Antibody Fv variants against a Bacillales redoxin domain-containing protein

The binder covers a surface of the target, a redoxin domain-containing protein from Bacillales, made up of two helical stretches, a strand and nearby loops. This surface mixes exposed hydrophobic side chains with charged and polar ones. The binder is an antibody Fv with a heavy chain (HC) and a light chain (LC).

Target sequence: MKLKETMPEFKGATGWLNRKVRKDDLTNITIVHFWSVSCSLCKELLPKLYTIAKNYEIDLVAVHMPRQPDDEALATVKEAVRQFDIREAVFLDHNKYLTDIYNPRFVPAYYIFDKQQQLRHMQVAGSMRLIENKIQYLLRESK

Starting Fv: VH: QVQLVQSGAEVKKPGASVKVSCKAFGYTFTDSVIHWVRQAPGQGLEWVGWIFPANGATNYAQKFQGRVTMTRDTSISTAYMELSRLRSDDTAVYYCARDNLFLASLDIWGQGTMVTVSS VL: DIQMTQSPSSVSASVGDRVTIACRASESVYWLLNWYQQRPGKAPQLLIYAASKLQSGVPSRFSGSGSGTDFTLTINSLQPEDFATYYCQQDYSTELTFGGGTKLEIK

Binder residues always carry HC or LC, and residues without a chain label belong to the target. Numbering is sequential along each chain and follows no antibody scheme. All structures and effects on binding come from a computer model, and none is measured. Each mutant is made from, and compared with, the current lead, which at first is the starting Fv.

Mutant 1. Tyrosine in place of HC Phe102, in CDR-H3, is predicted to destabilize the complex. The phenylalanine lies against Arg105, Tyr111, Met122 and Val124. Tyrosine adds only a hydroxyl, which may crowd this spot, but the mutant cannot be placed reliably enough to tell. The starting Fv remains the current lead.

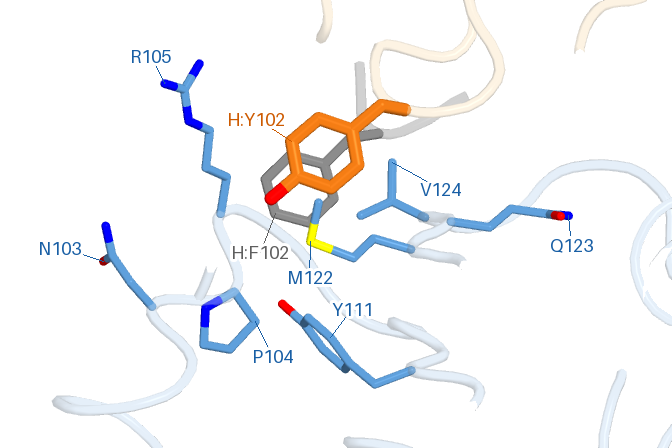
Tyrosine in place of HC Phe102 near Arg105, Tyr111, Met122 and Val124, with the old side chain gray, the new one orange and target residues blue. The close-ups each come from a single predicted structure, whose polar contacts are dashed; the discussion ignores those that don't recur across predictions.

Mutant 2. With leucine in place of LC Trp31, in CDR-L1, the Fv is expected to be a weaker binder. The tryptophan spans a hydrophobic patch formed by Leu41, Phe106, Val124 and Ala125. The new contacts are uncertain, but leucine is probably too small to cover the same area. Tryptophan stays.

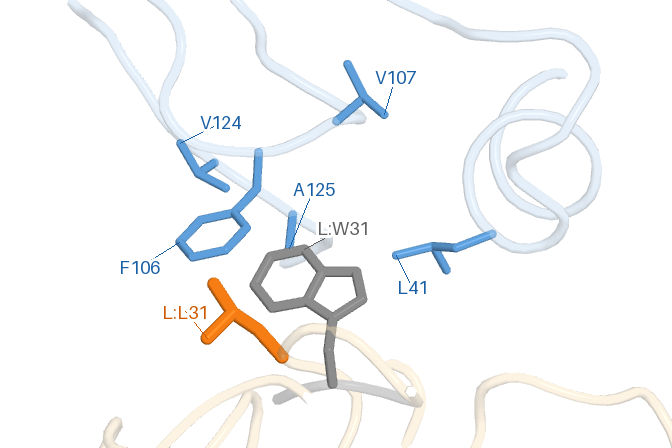
Leucine in place of LC Trp31, with Leu41, Phe106, Val124 and Ala125.

Mutant 3. Glutamine in place of HC Trp50, in CDR-H2, gives what is expected to be a weaker binder, and is dropped. The indole rests on the helical residues Arg129 and Leu130. No dependable binding geometry emerges for the mutant, though a flexible amide plausibly cannot replace that broad, flat surface.

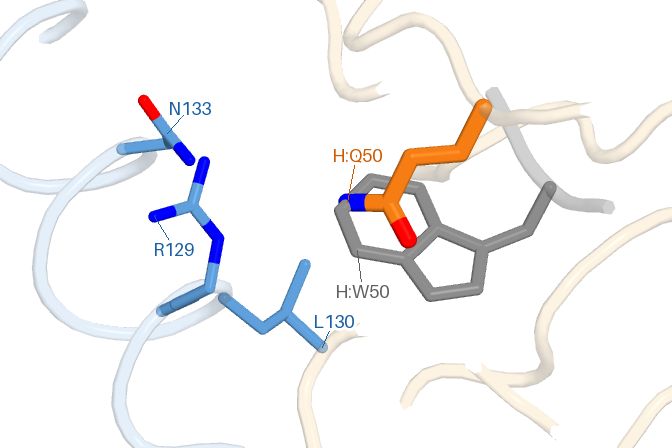
Glutamine in place of HC Trp50, with Arg129, Leu130 and Asn133.

Mutant 4. Glutamine in place of HC Phe102 is predicted to stabilize the complex greatly. Of the ring's partners, Arg105, Tyr111, Met122 and Val124, glutamine keeps only Met122. LC Trp31 trades Val124 and Ala125 for Cys39, and Phe106 gains contact with LC Leu32 while losing it with LC Lys53. These contacts do not readily explain the gain; perhaps a slim polar side chain fits here with less strain than a ring. This mutant becomes the current lead.

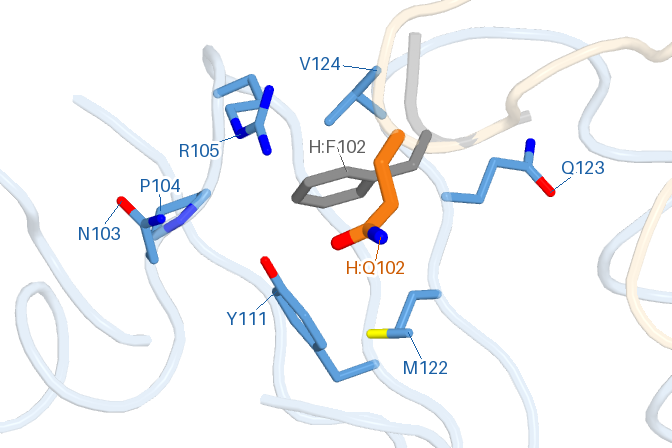
Glutamine in place of HC Phe102, with Arg105, Tyr111, Met122 and Val124.

Mutant 5. Phenylalanine in place of LC Leu32, in CDR-L1, is expected to make a much weaker binder. In the current lead, the leucine sits among Leu41, Phe106 and Ala125. A rigid ring may be the wrong shape for that space, although the mutant's modelled position is too doubtful to show it. Leucine is kept.

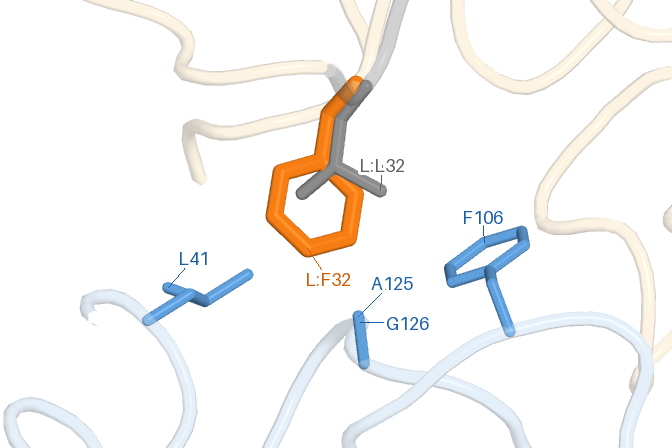
Phenylalanine in place of LC Leu32, overlaid on the earlier design's pose, with Leu41, Phe106 and Ala125.

Mutant 6. With tryptophan in place of HC Gln102, the prediction is a strongly destabilized complex. Glutamine contacts Met122, whereas the tryptophan's partners cannot be assigned with confidence. Taken with the phenylalanine and tyrosine results, this suggests that aromatic bulk suits the position poorly. Glutamine stays.

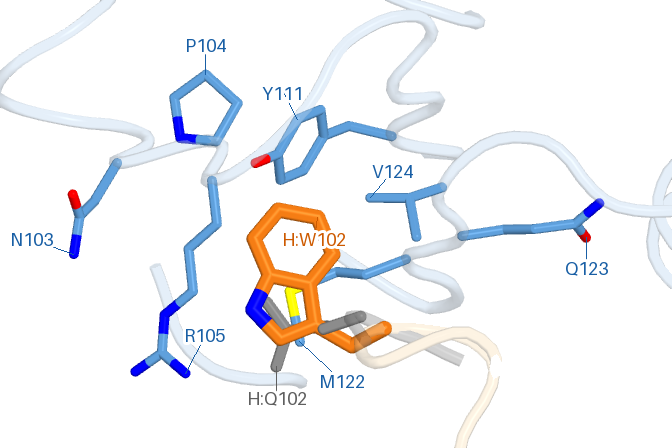
Tryptophan in place of HC Gln102, with Arg105, Tyr111 and Met122.

Mutant 7. Glutamate in place of LC Tyr49, a framework residue, is predicted to destabilize the complex severely. The tyrosine only grazes Arg105 in the current lead, and the mutant has no trustworthy placement, so contacts do not account for the size of the loss. A nearby arginine is apparently not enough to make an acid favorable. Tyrosine is retained.

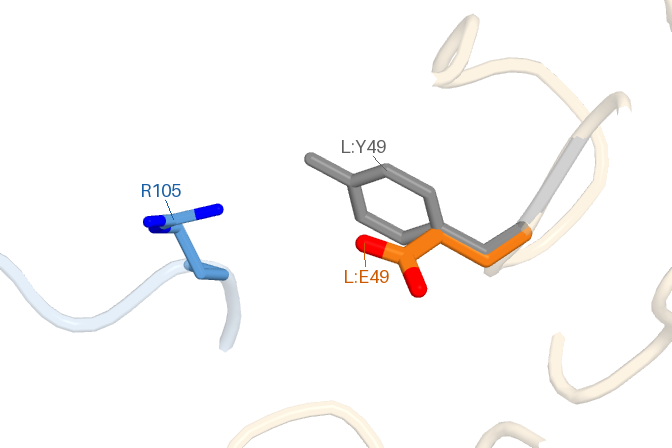
Glutamate in place of LC Tyr49, overlaid on the earlier design's pose, with Arg105.

Mutant 8. The Fv with glutamate in place of HC Ala54, in CDR-H2, is expected to be a stronger binder. Alanine hardly reaches Tyr137, while glutamate lies against that ring and forms a salt bridge with Lys134, the likely source of the gain. Elsewhere, HC Phe52 exchanges Leu130 for His121, LC Trp31 exchanges Cys39 for Ala125, and LC Tyr49 gains a hydrogen bond to Arg105. A backbone hydrogen bond between HC Thr58 and Arg129 is lost. The substitution joins HC Gln102 in the current lead.

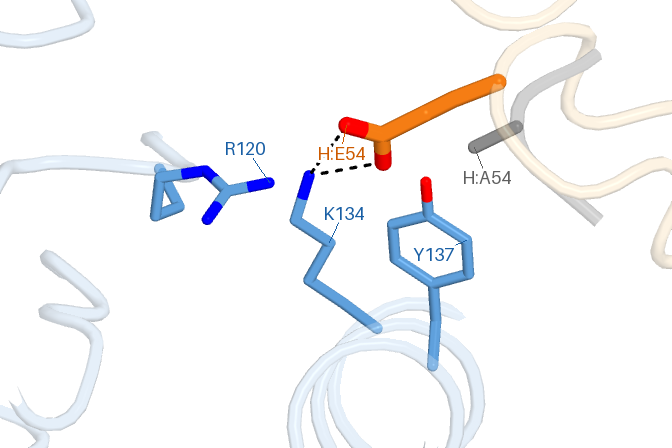
Glutamate in place of HC Ala54, with Arg120, Lys134 and Tyr137.

Mutant 9. Tryptophan in place of LC Ala50, in CDR-L2, is predicted to destabilize the complex greatly. It keeps alanine's contact with Phe106 and also reaches Val124 and Ala125. However, LC Trp31 loses Ala125 and LC Tyr49 loses Phe106, so the large ring seems to compete with its neighbors for surface they already cover. Alanine stays.

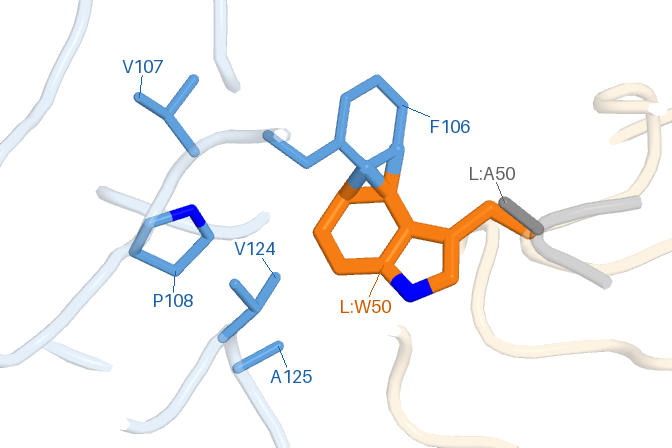
Tryptophan in place of LC Ala50, with Phe106, Val124 and Ala125.

Mutant 10. With threonine in place of LC Tyr30, in CDR-L1, a much weaker binder is expected. Tyrosine lies along Ser40, Leu41 and Glu44 and hydrogen-bonds to Glu44. Threonine touches only Leu41, its hydroxyl presumably too close to the backbone to reach the acid. The hydrogen bond from LC Tyr49 to Arg105 also disappears. The current lead stands.

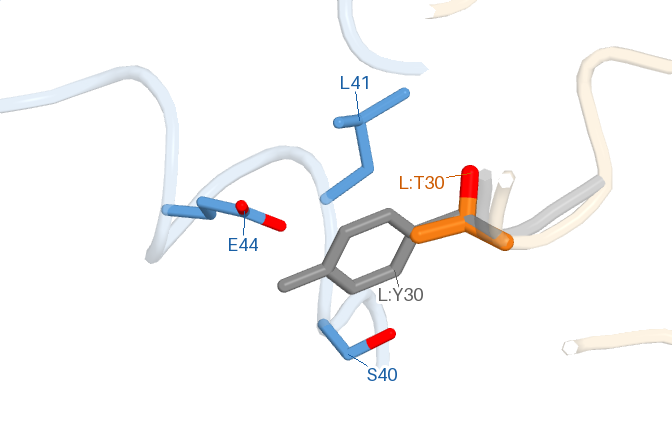
Threonine in place of LC Tyr30, with Ser40, Leu41 and Glu44.

Mutant 11. Phenylalanine in place of HC Gln102 restores the starting residue and is predicted to destabilize the complex. Packing against Met122 gives way to glancing contacts with Arg105, Phe106 and Val124, although HC Phe52 regains Leu130. The ring appears to seat poorly, and glutamine remains preferred with HC Glu54 present.

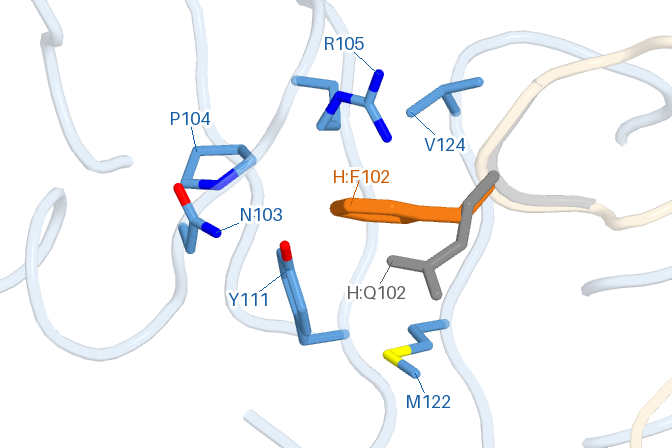
Phenylalanine in place of HC Gln102, with Arg105, Met122 and Val124.

Mutant 12. Isoleucine in place of LC Tyr30 is expected to give a far weaker binder, and is set aside. Its contacts are unresolved, but its side chain cannot supply tyrosine's hydrogen bond to Glu44. Like threonine, it is short and branched, and probably covers less of the helix around Ser40 and Leu41.

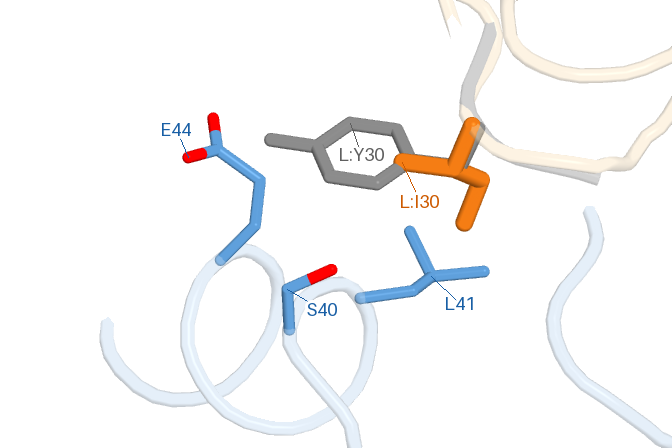
Isoleucine in place of LC Tyr30, overlaid on the earlier design's pose, with Ser40, Leu41 and Glu44.

Mutant 13. For methionine in place of LC Leu32, a large destabilization is predicted. Leucine contacts Leu41 and Ala125, whereas methionine finds no lasting partner. The Fv shifts on the target, and LC Tyr30 loses its hydrogen bond to Glu44. Leucine's compact, branched shape may help hold this loop in register, and it is kept.

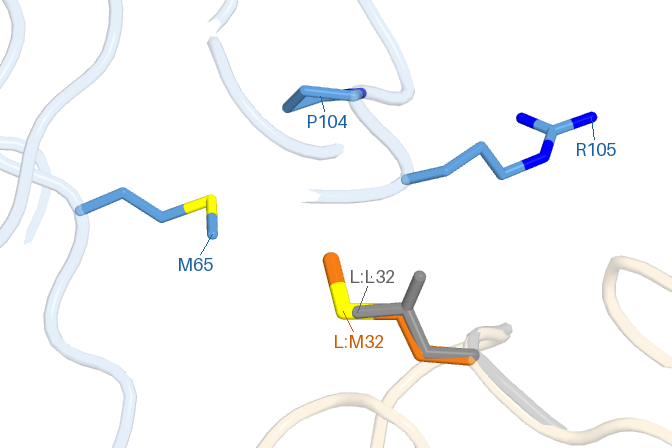
Methionine in place of LC Leu32, with the old binder overlaid on the new pose, and Met65, Pro104 and Arg105.

Mutant 14. Glutamine in place of HC Thr58, in CDR-H2, is predicted to leave the stability of the complex essentially unchanged. Threonine only brushes Arg129, and glutamine makes no consistent contact, as fits a side chain at the edge of the interface. The substitution is not carried forward.

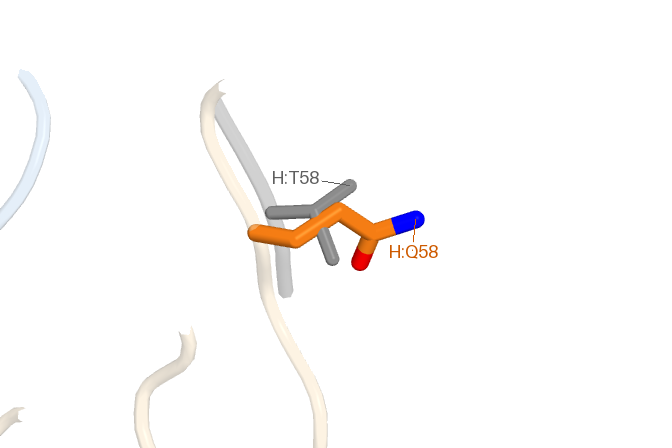
Glutamine in place of HC Thr58, with no target residue near enough to be drawn.

Mutant 15. With aspartate in place of HC Phe52, in CDR-H2, the Fv is expected to be a much stronger binder. The ring leans on His121 and Lys134, while aspartate forms a salt bridge with Lys134 and touches Leu130. HC Leu101 also gains contact with Leu130. Charge pairing probably helps, and the smaller side chain may let the helix settle closer. This mutant becomes the current lead.

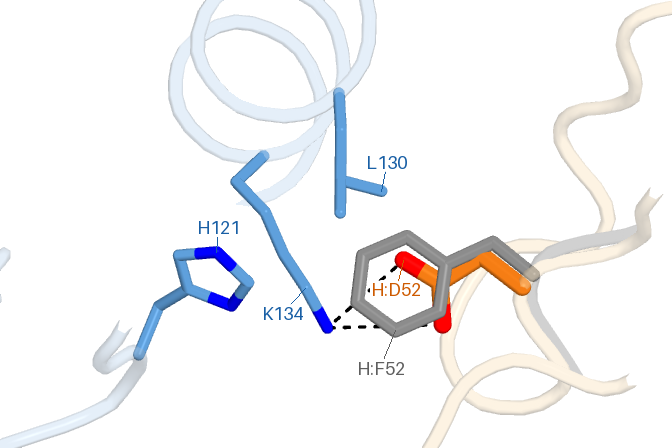
Aspartate in place of HC Phe52, with His121, Leu130 and Lys134.

Mutant 16. Phenylalanine in place of LC Leu32, now alongside HC Asp52 and HC Glu54, is predicted to destabilize the complex sharply. The ring touches Leu41 and Ala125 just as leucine does, but LC Tyr30 loses contact with Ser40 and LC Tyr92 loses its hydrogen bond to Glu44. The extra bulk seems to disturb the neighboring tyrosines. Leucine stays.

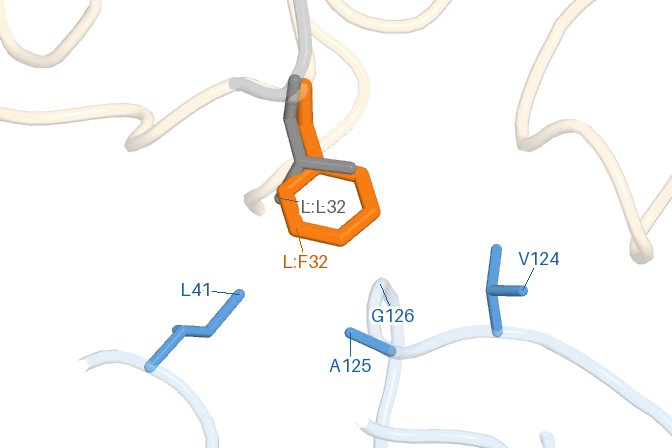
Phenylalanine in place of LC Leu32, with Leu41, Val124 and Ala125.

Mutant 17. Glutamate in place of LC Thr94, in CDR-L3, is predicted to stabilize the complex. Threonine has no persistent contact with the target. Glutamate rests against Ser127 and hydrogen-bonds to it and to the backbone of Met128 and Arg129. These last residues begin a helix, where free backbone NH groups typically welcome a carboxylate, which likely explains the gain. The substitution is kept.

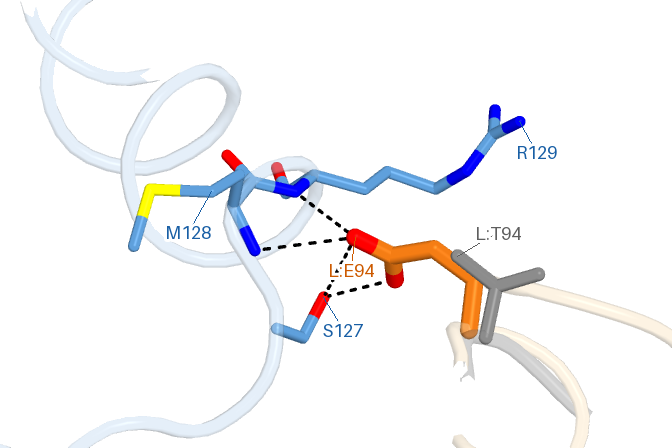
Glutamate in place of LC Thr94, with Ser127, Met128 and Arg129.

The best design overall is mutant 17, which is expected to be a much stronger binder than the starting Fv. It carries aspartate in place of HC Phe52, glutamate in place of HC Ala54, glutamine in place of HC Phe102 and glutamate in place of LC Thr94.

Final Fv: VH: QVQLVQSGAEVKKPGASVKVSCKAFGYTFTDSVIHWVRQAPGQGLEWVGWIDPENGATNYAQKFQGRVTMTRDTSISTAYMELSRLRSDDTAVYYCARDNLQLASLDIWGQGTMVTVSS VL: DIQMTQSPSSVSASVGDRVTIACRASESVYWLLNWYQQRPGKAPQLLIYAASKLQSGVPSRFSGSGSGTDFTLTINSLQPEDFATYYCQQDYSEELTFGGGTKLEIK

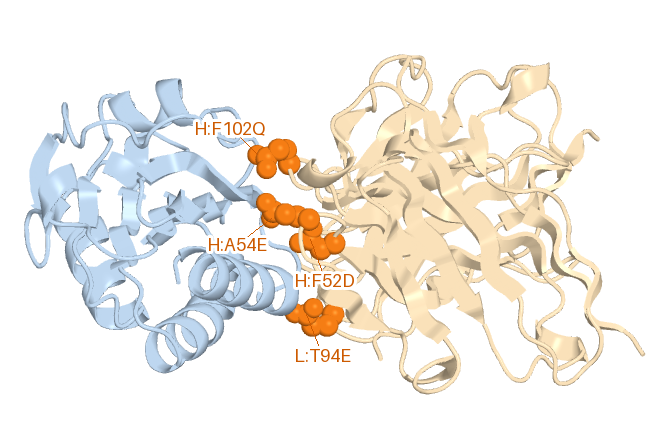
The whole final complex, with the target pale blue, the binder pale orange and the side chains that differ from the start as orange spheres.

Against this target, the predictions favor acidic side chains with well-placed partners, set around a hydrophobic center. HC Asp52 and HC Glu54 pair with Lys134, HC Glu54 also pairs with Arg120 in the final model, and LC Glu94 meets the start of the helix after Ser127. In the center, the predictions favor tryptophan at HC 50, against Arg129 and Leu130, and at LC 31, across Leu41, Phe106, Val124 and Ala125. Tyrosine is preferred at LC 30 and LC 49, where it can hydrogen-bond to Glu44 and Arg105, respectively. LC Tyr92 also bonds to Glu44, and HC Leu101 pairs backbone to backbone with Val124, though neither is varied here.

The predictions favor modest size at the remaining sensitive positions: glutamine at HC 102, leucine at LC 32 and alanine at LC 50. They argue against the aromatic rings tried at those sites, methionine at LC 32, smaller replacements for LC Tyr30 or either interface tryptophan, and glutamate at LC 49. A larger side chain that touches more of the target can still lower predicted binding when its neighbors lose their own contacts.